# Reshaping a nanobody against a DUF5655 domain protein

The target is a DUF5655 domain-containing protein from Spirochaetia, possibly a single domain of it: MDIQTFFASFPESYKIYLVVNEVIDALGPSVVQITTSQIRYTASHHFAYLWIPGRYQKGRVAPLVLSIPLPYVDATVEWKEVVEVSPKVFMHHKELWTSSDLDHRLVHILRSSYAQ

The starting binder is a 125-residue nanobody: QVQLQESGGGLVQPGGSLRLSCAASGFTSNIDAMGWFRQAPGKEREFVAASNTGETYINYADSVKGRFTISTDNAKNTVYLQMNSLNSGDTAVYYCAAIQLTRRGGRIRQSKYYWGQGTQVTVSS

Modelled complex:
């Protein structure tokens, strides 16, 4: 699946994705995998995921979610949710309503996950 | 009844120091991370300092690095913020936050967030 197909019905999500993708590109090399459900970024490990809540939920939901696995529970960002998906792996979910929600602190966390 | 109770705020002159405390009570299991945020009038709430339980991951906002120190007393579920070399830019309401992962409807642990009521810090000459 390609990026155009993934965002075809979600133009607001695509606008935010462009900013997020540019920030992720600036971290360094990564491999991108796109499925019907998510975009996954991989370097030394899977360090970031993007998905569209509106694909699965009706009503007012965020255009895009950024999910970041860390080996610890982070308290520096106000996360929508943090889930322990396996021992010592904590998935941190952040709603992105606009590109400004990708702030300096969130970029720092992305870089931390990338460097794991 | 779960509560976060902040203390140690007040009025201080530039260059002065304050120590904030945040005591957590009513938790049935260990807290996974605690931290401090602040909000100045007309601004969005911003991150100040945070630590996971065990202090293996400690982070500071750039504006406070070298001046503020977070520490924890896990036996008391208490987090501290030592604030040195205060300046007018540090004037804000300081909020304590705690994150606890609990089981909800199965095996998967999910976050629950707790916030204190805030304590005012005012730096003025």
């Amino acid at each position: 699946m390609d990026i155009q197909t993934f965002f075809a019905s979600f133009p607001e999500s695509y606008k935010i994705y462009l900013v997020v993708n540019e920030v992720i590109d600036a971290l360094g090399p990564s491999v991108v995998q796109i499925t019907t459900s998510q975009i996954r970024y991989t370097a030394s490990h899977h360090f970031a995921y993007l998905w569209i809540p509106g694909r699965y939920q009706k009503g007012r939901v965020a255009p895009l979610v950024l999910s970041i696995p860390l080996p610890y529970v982070d308290a520096t960002v106000e996360w929508k949710e943090v889930v322990e998906v396996s021992p010592k792996v904590f998935m941190h979910h952040k709603e992105l309503w606009t590109s400004s929600d990708l702030d300096h602190r969130l970029v720092h966390i992305l870089r931390s996950s990338y460097a794991q | 009844q779960v509560q976060l109770q902040e203390s140690g705020g007040g009025l201080v002159q530039p260059g002065g120091s304050l120590r904030l405390s945040c005591a957590a009570s009513g938790f049935t299991s260990n807290i996974d991370a605690m931290g401090w945020f602040r909000q100045a009038p007309g601004k969005e709430r911003e991150f100040v300092a945070a630590s996971n339980t065990g202090e293996t991951y400690i982070n500071y906002a750039d504006s406070v690095k070298g001046r503020f120190t977070i520490s924890t007393d896990n036996a008391k579920n208490t987090v501290y913020l030592q604030m040195n070399s205060l300046n007018s830019g540090d004037t804000a309401v300081y909020y304590c936050a705690a994150i606890q992962l609990t089981r909800r409807g199965g095996r998967i642990r999910q976050s629950k967030y707790y916030w204190g009521q805030g304590t005012q810090v005012t730096v003025s000459s």

Residues are numbered sequentially along each chain, not by an antibody convention. All structures and changes in binding described here are computed, and none is measured in the laboratory.

The site on the target comprises a loop from Pro71 to Glu78, a strand from Glu81 to Val85 with nearby Phe90, and a helix bearing Arg105 and His108. The nanobody's CDR3 runs along the strand, while CDR1, CDR2 and several framework residues meet the loop. Each mutant is made from, and compared with, the reference: the best design so far, initially the starting sequence.

## Isoleucine 99 to phenylalanine

Changing isoleucine 99 to phenylalanine gives a far poorer predicted binder. In the reference, this CDR3 residue rests against Val73 and Ala75 of the target loop. The mutant has no reliably modelled complex, so its contacts are unknown. Both side chains are hydrophobic, which suggests that the rigid, larger ring is the wrong shape for the space.

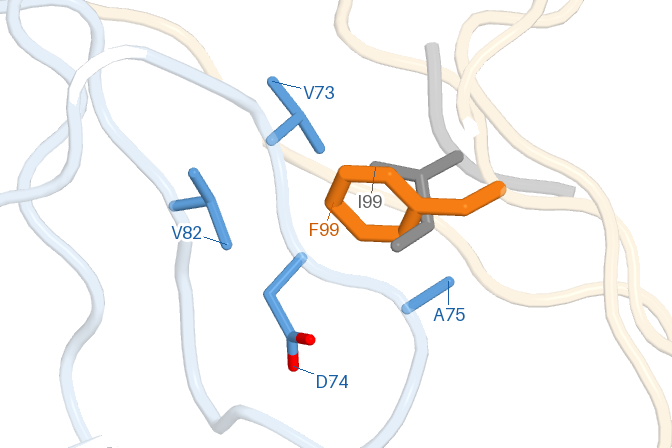
Isoleucine 99 to phenylalanine, with the old side chain in gray, the new one in orange, and target Val73, Asp74, Ala75 and Val82 in blue. In every panel, a dashed line is a polar contact in that particular model; the discussion ignores those that don't recur across predictions.

## Glutamine 110 to leucine

With glutamine 110 changed to leucine, predicted binding is essentially unchanged. The CDR3 glutamine lies against target Val83, and leucine keeps that contact while also reaching Glu81. A more hydrophobic neighbor for the valine brings no evident benefit, and the reference keeps glutamine.

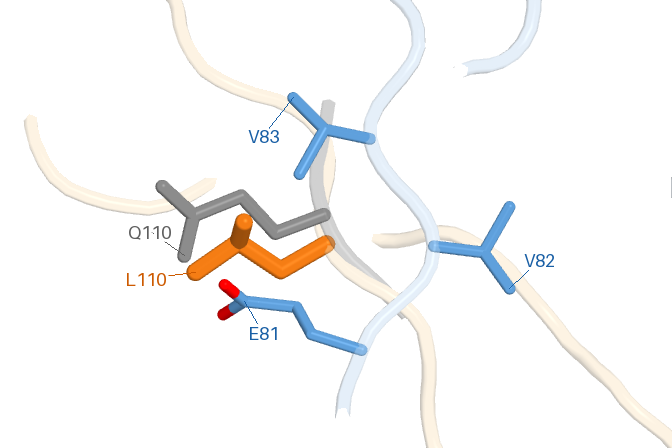
Glutamine 110 to leucine, beside target Glu81, Val82 and Val83.

## Isoleucine 99 to arginine

Isoleucine 99 to arginine makes predicted binding far weaker, and no dependable placement of the binder emerges. A long, charged side chain is an unlikely partner for target Val73 and Ala75, even with Asp74 nearby. Together with the phenylalanine mutant, this suggests a need for a compact aliphatic residue.

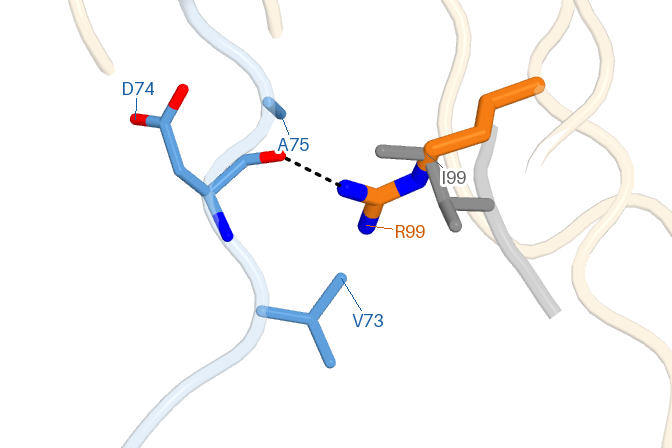
Isoleucine 99 to arginine, near target Val73, Asp74 and Ala75.

## Serine 111 to leucine

The change of serine 111 to leucine yields a much poorer predicted binder. Ser111 in CDR3 sits against target Val82, pairs with it backbone to backbone, and adds a side-chain hydrogen bond to its backbone. The mutant complex is too uncertain to interpret, but leucine lacks the hydroxyl and probably crowds the closely paired chains.

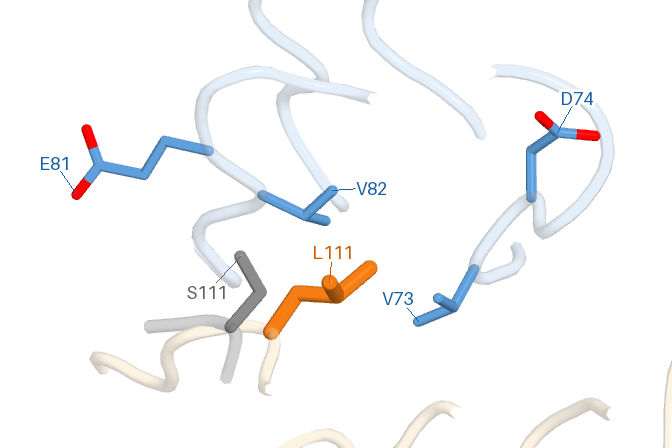
Serine 111 to leucine, with target Val73, Asp74, Glu81 and Val82.

## Arginine 109 to glutamine and glutamine 110 to alanine

When arginine 109 becomes glutamine and glutamine 110 becomes alanine, predicted binding is far weaker. In the reference, Arg109 lies along target Glu84, forming both a backbone hydrogen bond and a salt bridge, while Gln110 covers Val83. The changes remove the positive charge and shorten its neighbor. Either could matter, and the mutant gives no trustworthy structure to distinguish them.

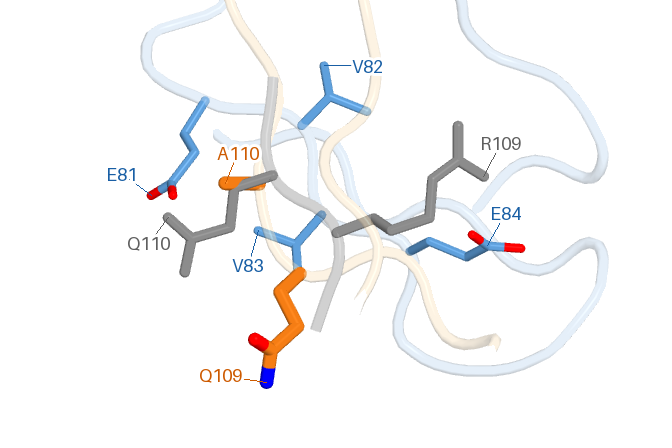
Arginine 109 to glutamine and glutamine 110 to alanine, overlaid on the reference's pose beside target Glu81 to Glu84.

## Aspartate 32 to lysine

Changing aspartate 32 to lysine gives a better predicted binder. This CDR1 residue touches target Val73 both before and after, while CDR3 loses the contacts of Leu101 with Val73 and Gln110 with Val83. The contacts therefore do not explain the gain. One possibility is that a positive charge suits a surface bearing Asp74, Glu78 and Glu84. This mutant becomes the reference.

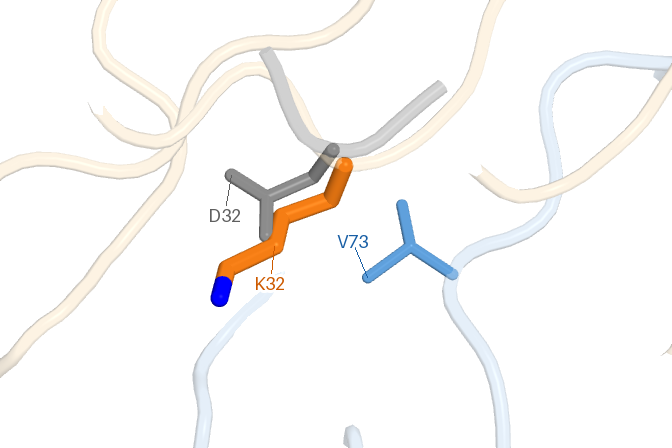
Aspartate 32 to lysine, next to target Val73.

## Tyrosine 57 to arginine and tyrosine 113 to phenylalanine

Predicted binding is weaker with tyrosine 57 changed to arginine and tyrosine 113 to phenylalanine. In CDR2, Tyr57 lies against target Pro71 and Tyr72, whereas arginine retains only Tyr72. In CDR3, Tyr113 contacts target Glu78 in the current reference, but phenylalanine merely grazes Ala75, Val77 and Trp79. The binder's Ala33 also leaves Val73. Both sites loosen, so neither change can be blamed alone.

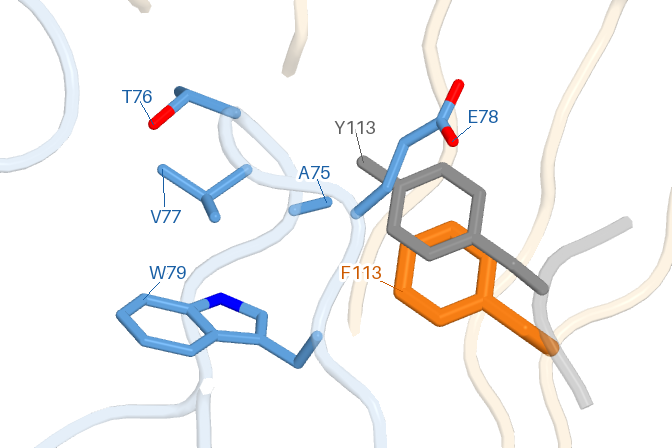
Tyrosine 113 to phenylalanine, beside target Ala75 to Trp79.

## Isoleucine 108 to lysine

The isoleucine 108 to lysine mutant is a far poorer predicted binder. The CDR3 isoleucine only brushes target Val83 and Glu84. Lysine makes fuller contact with Val83 but forms no salt bridge with Glu84. Elsewhere, the binder's Leu101 regains Val73 and Gln110 loses Glu81. These small shifts hardly account for so large a loss, though an unpaired charge beside a valine may be costly.

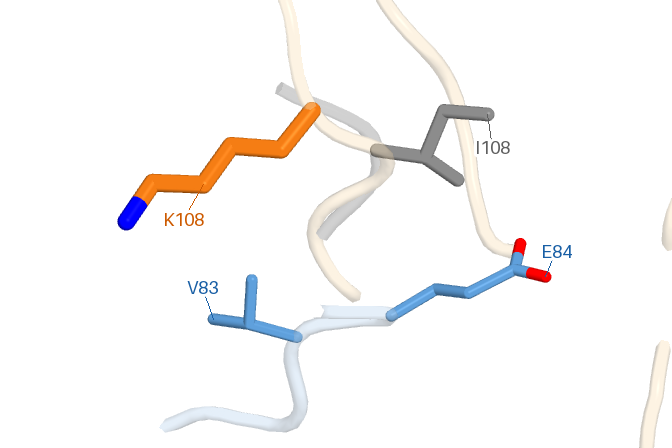
Isoleucine 108 to lysine, near target Val83 and Glu84.

## Tyrosine 57 to lysine

Tyrosine 57 to lysine, made alone, weakens predicted binding. As with arginine, the new side chain keeps target Tyr72 but loses Pro71, and the binder's Ala33 comes away from Val73. A flat ring probably covers this proline and tyrosine better than a flexible, charged chain does.

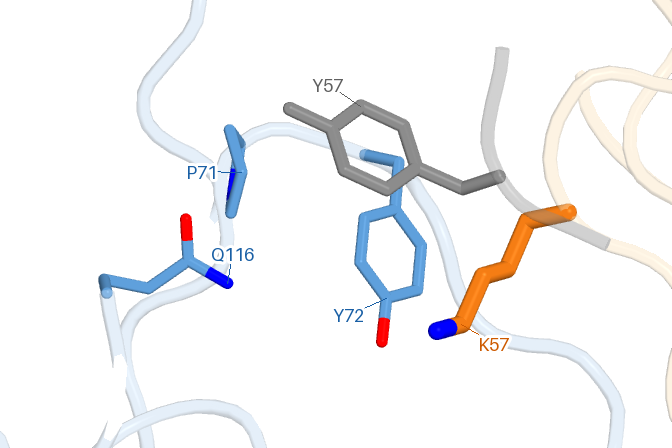
Tyrosine 57 to lysine, with target Pro71, Tyr72 and Gln116.

## Tyrosine 57 to tryptophan and asparagine 59 to tyrosine

Changing tyrosine 57 to tryptophan and asparagine 59 to tyrosine makes a much poorer predicted binder, with no convincing docked arrangement. In the reference, Tyr57 meets target Pro71 and Tyr72, and Asn59 meets Thr76. Enlarging both CDR2 residues may overfill the space against the loop, although their separate effects are unknown.

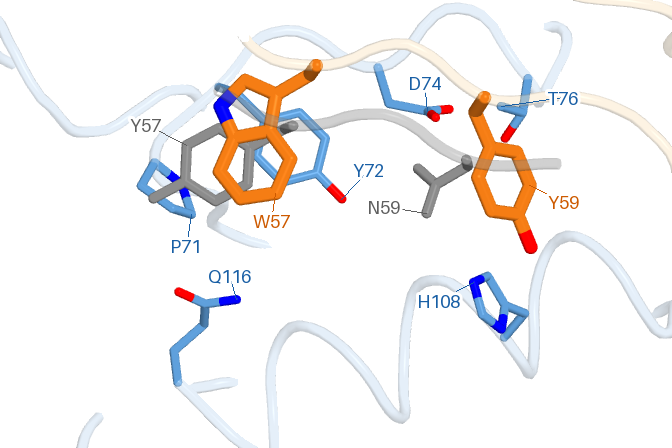
Tyrosine 57 to tryptophan and asparagine 59 to tyrosine, near target Pro71, Tyr72, Thr76 and His108.

## Isoleucine 108 to leucine

Predicted binding is stronger when isoleucine 108 becomes leucine. Where isoleucine only skims the target strand, leucine settles against Val83. The two are isomers, but leucine branches one carbon farther from the backbone, which plausibly lets it reach the valine without bringing a charge. The change joins Lys32 in the new reference.

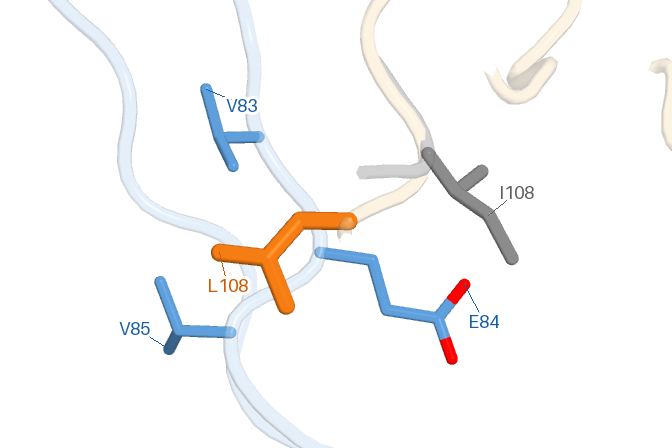
Isoleucine 108 to leucine, beside target Val83, Glu84 and Val85.

## Leucine 108 to arginine

Changing leucine 108 to arginine leaves predicted binding far weaker. Arginine still contacts target Val83, and the binder's Tyr57 even recovers a contact with Pro71, so lost contacts are not the explanation. Leucine, lysine and arginine all reach Val83, yet only the uncharged one helps. The position appears to need hydrophobic character as well as reach.

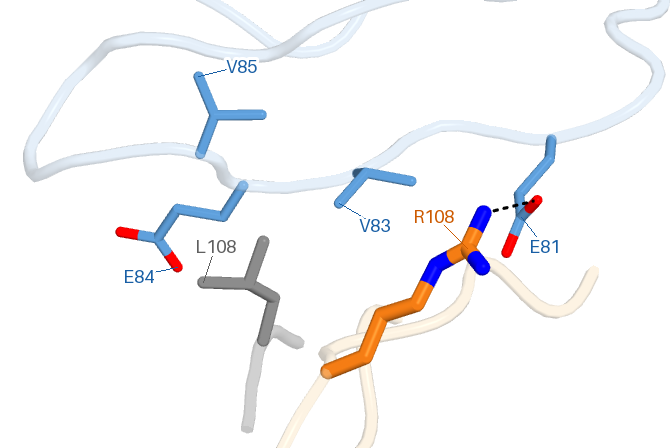
Leucine 108 to arginine, with target Glu81, Val83, Glu84 and Val85.

## Methionine 34 to tyrosine and tyrosine 113 to lysine

Methionine 34 to tyrosine, together with tyrosine 113 to lysine, produces a better predicted binder. In this reference, Tyr113 hydrogen-bonds to the backbone of target Trp79, and lysine trades that bond for a salt bridge with Glu78. Residue 34, in CDR1, makes only glancing contact with target Ala75 in either form. The binder's Leu101 also returns to Val73. The salt bridge is an attractive explanation, but neither change is tested alone. Both are carried into the reference.

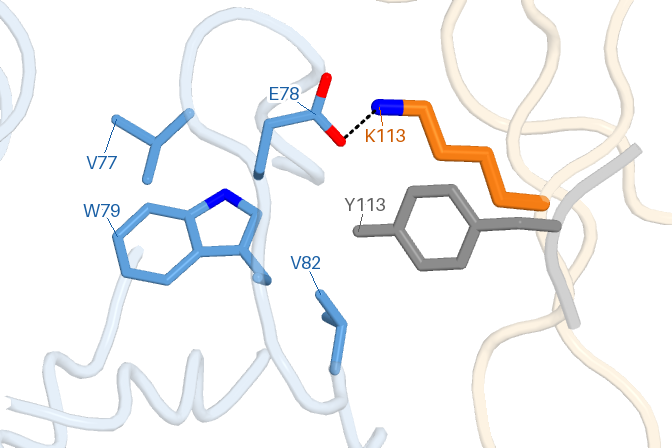
Tyrosine 113 to lysine, near target Val77, Glu78, Trp79 and Val82.

## Tyrosine 57 to serine and serine 111 to asparagine

The mutant with tyrosine 57 changed to serine and serine 111 to asparagine is a poorer predicted binder. Ser57 still touches target Tyr72, but Asn111 loses the hydrogen bonds to Val82 and lies only loosely near Lys80 and Glu81.

CDR3 slips along the target strand by one residue. Leu108 takes over the backbone bond to Glu84 from Arg109, Arg107 replaces Leu108 against Val83, and Leu101 moves from Val73 to Val82. The slip points toward position 111, although losing the ring at 57 may also contribute.

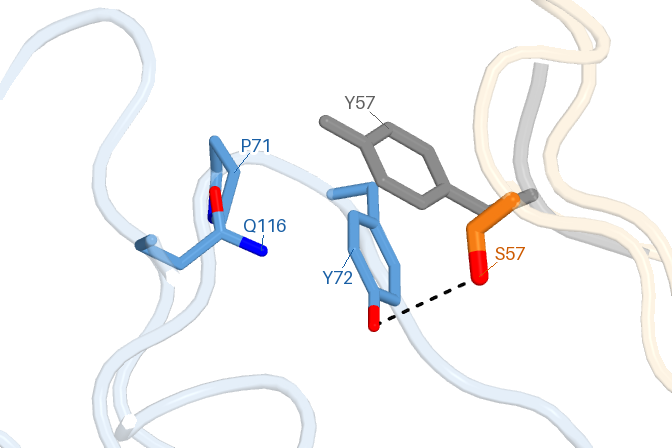
Tyrosine 57 to serine, with target Pro71, Tyr72 and Gln116.

## Serine 111 to valine

Serine 111 to valine, on its own, gives weaker predicted binding. Valine loses the bonds to target Val82 and only grazes Glu81. The same slip follows: Leu108 pairs with Glu84 in place of Arg109, and Arg107 meets Val83. Leu101 again leaves Val73. Since leucine, asparagine and valine are all larger than serine and lack its hydroxyl, the serine probably holds the chains in register through both its size and its hydrogen bond.

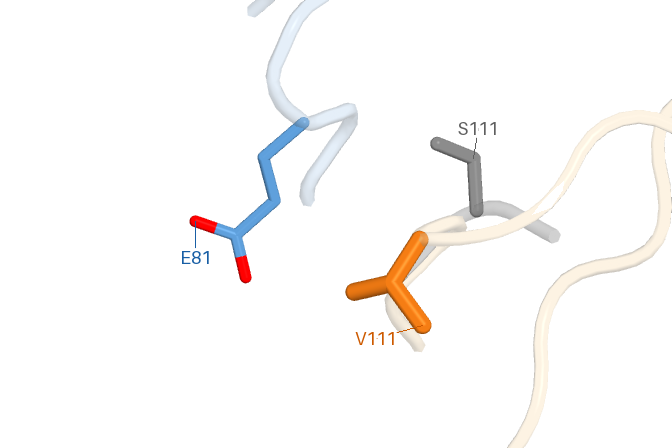
Serine 111 to valine, with the reference binder overlaid on the mutant's pose near target Glu81.

## The resulting design

The best design overall has this sequence: QVQLQESGGGLVQPGGSLRLSCAASGFTSNIKAYGWFRQAPGKEREFVAASNTGETYINYADSVKGRFTISTDNAKNTVYLQMNSLNSGDTAVYYCAAIQLTRRGGRLRQSKKYWGQGTQVTVSS

It carries aspartate 32 to lysine, methionine 34 to tyrosine, isoleucine 108 to leucine and tyrosine 113 to lysine. It is a far better predicted binder than the starting nanobody, and its interface is modelled with confidence.

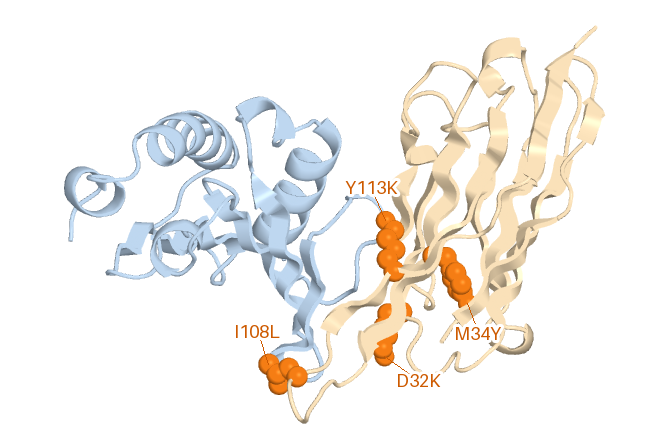
The whole final complex, with the target in pale blue, the binder in pale orange and the changed side chains as orange spheres.

## What this target wants from a binder

Along the target strand, the predictions favor a CDR3 held in register, with Arg109 bonded to Glu84 and a small, hydroxyl-bearing Ser111 bonded to Val82. Leucine at 108 suits target Val83, while position 110 accepts either glutamine or leucine.

At the target loop, they favor compact isoleucine at 99 against Val73 and Ala75, and tyrosine at 57 against Tyr72. Lysine is preferred to aspartate at 32. Lysine at 113 joins framework Arg45 in pairing with target Glu78, though its benefit is seen only together with Tyr34. The binder's Leu101 against Val73 and Phe90, and Phe47 against Thr76 and Arg105, also support the modelled interface but are never varied.

The predictions disfavor a large ring at 99, larger residues at 111, joint enlargement of 57 and 59, and trimming 109 and 110 together. Although the site is acidic, added positive charge is not favored everywhere: it weakens predicted binding at 57, 99 and 108, where the binder faces largely nonpolar side chains.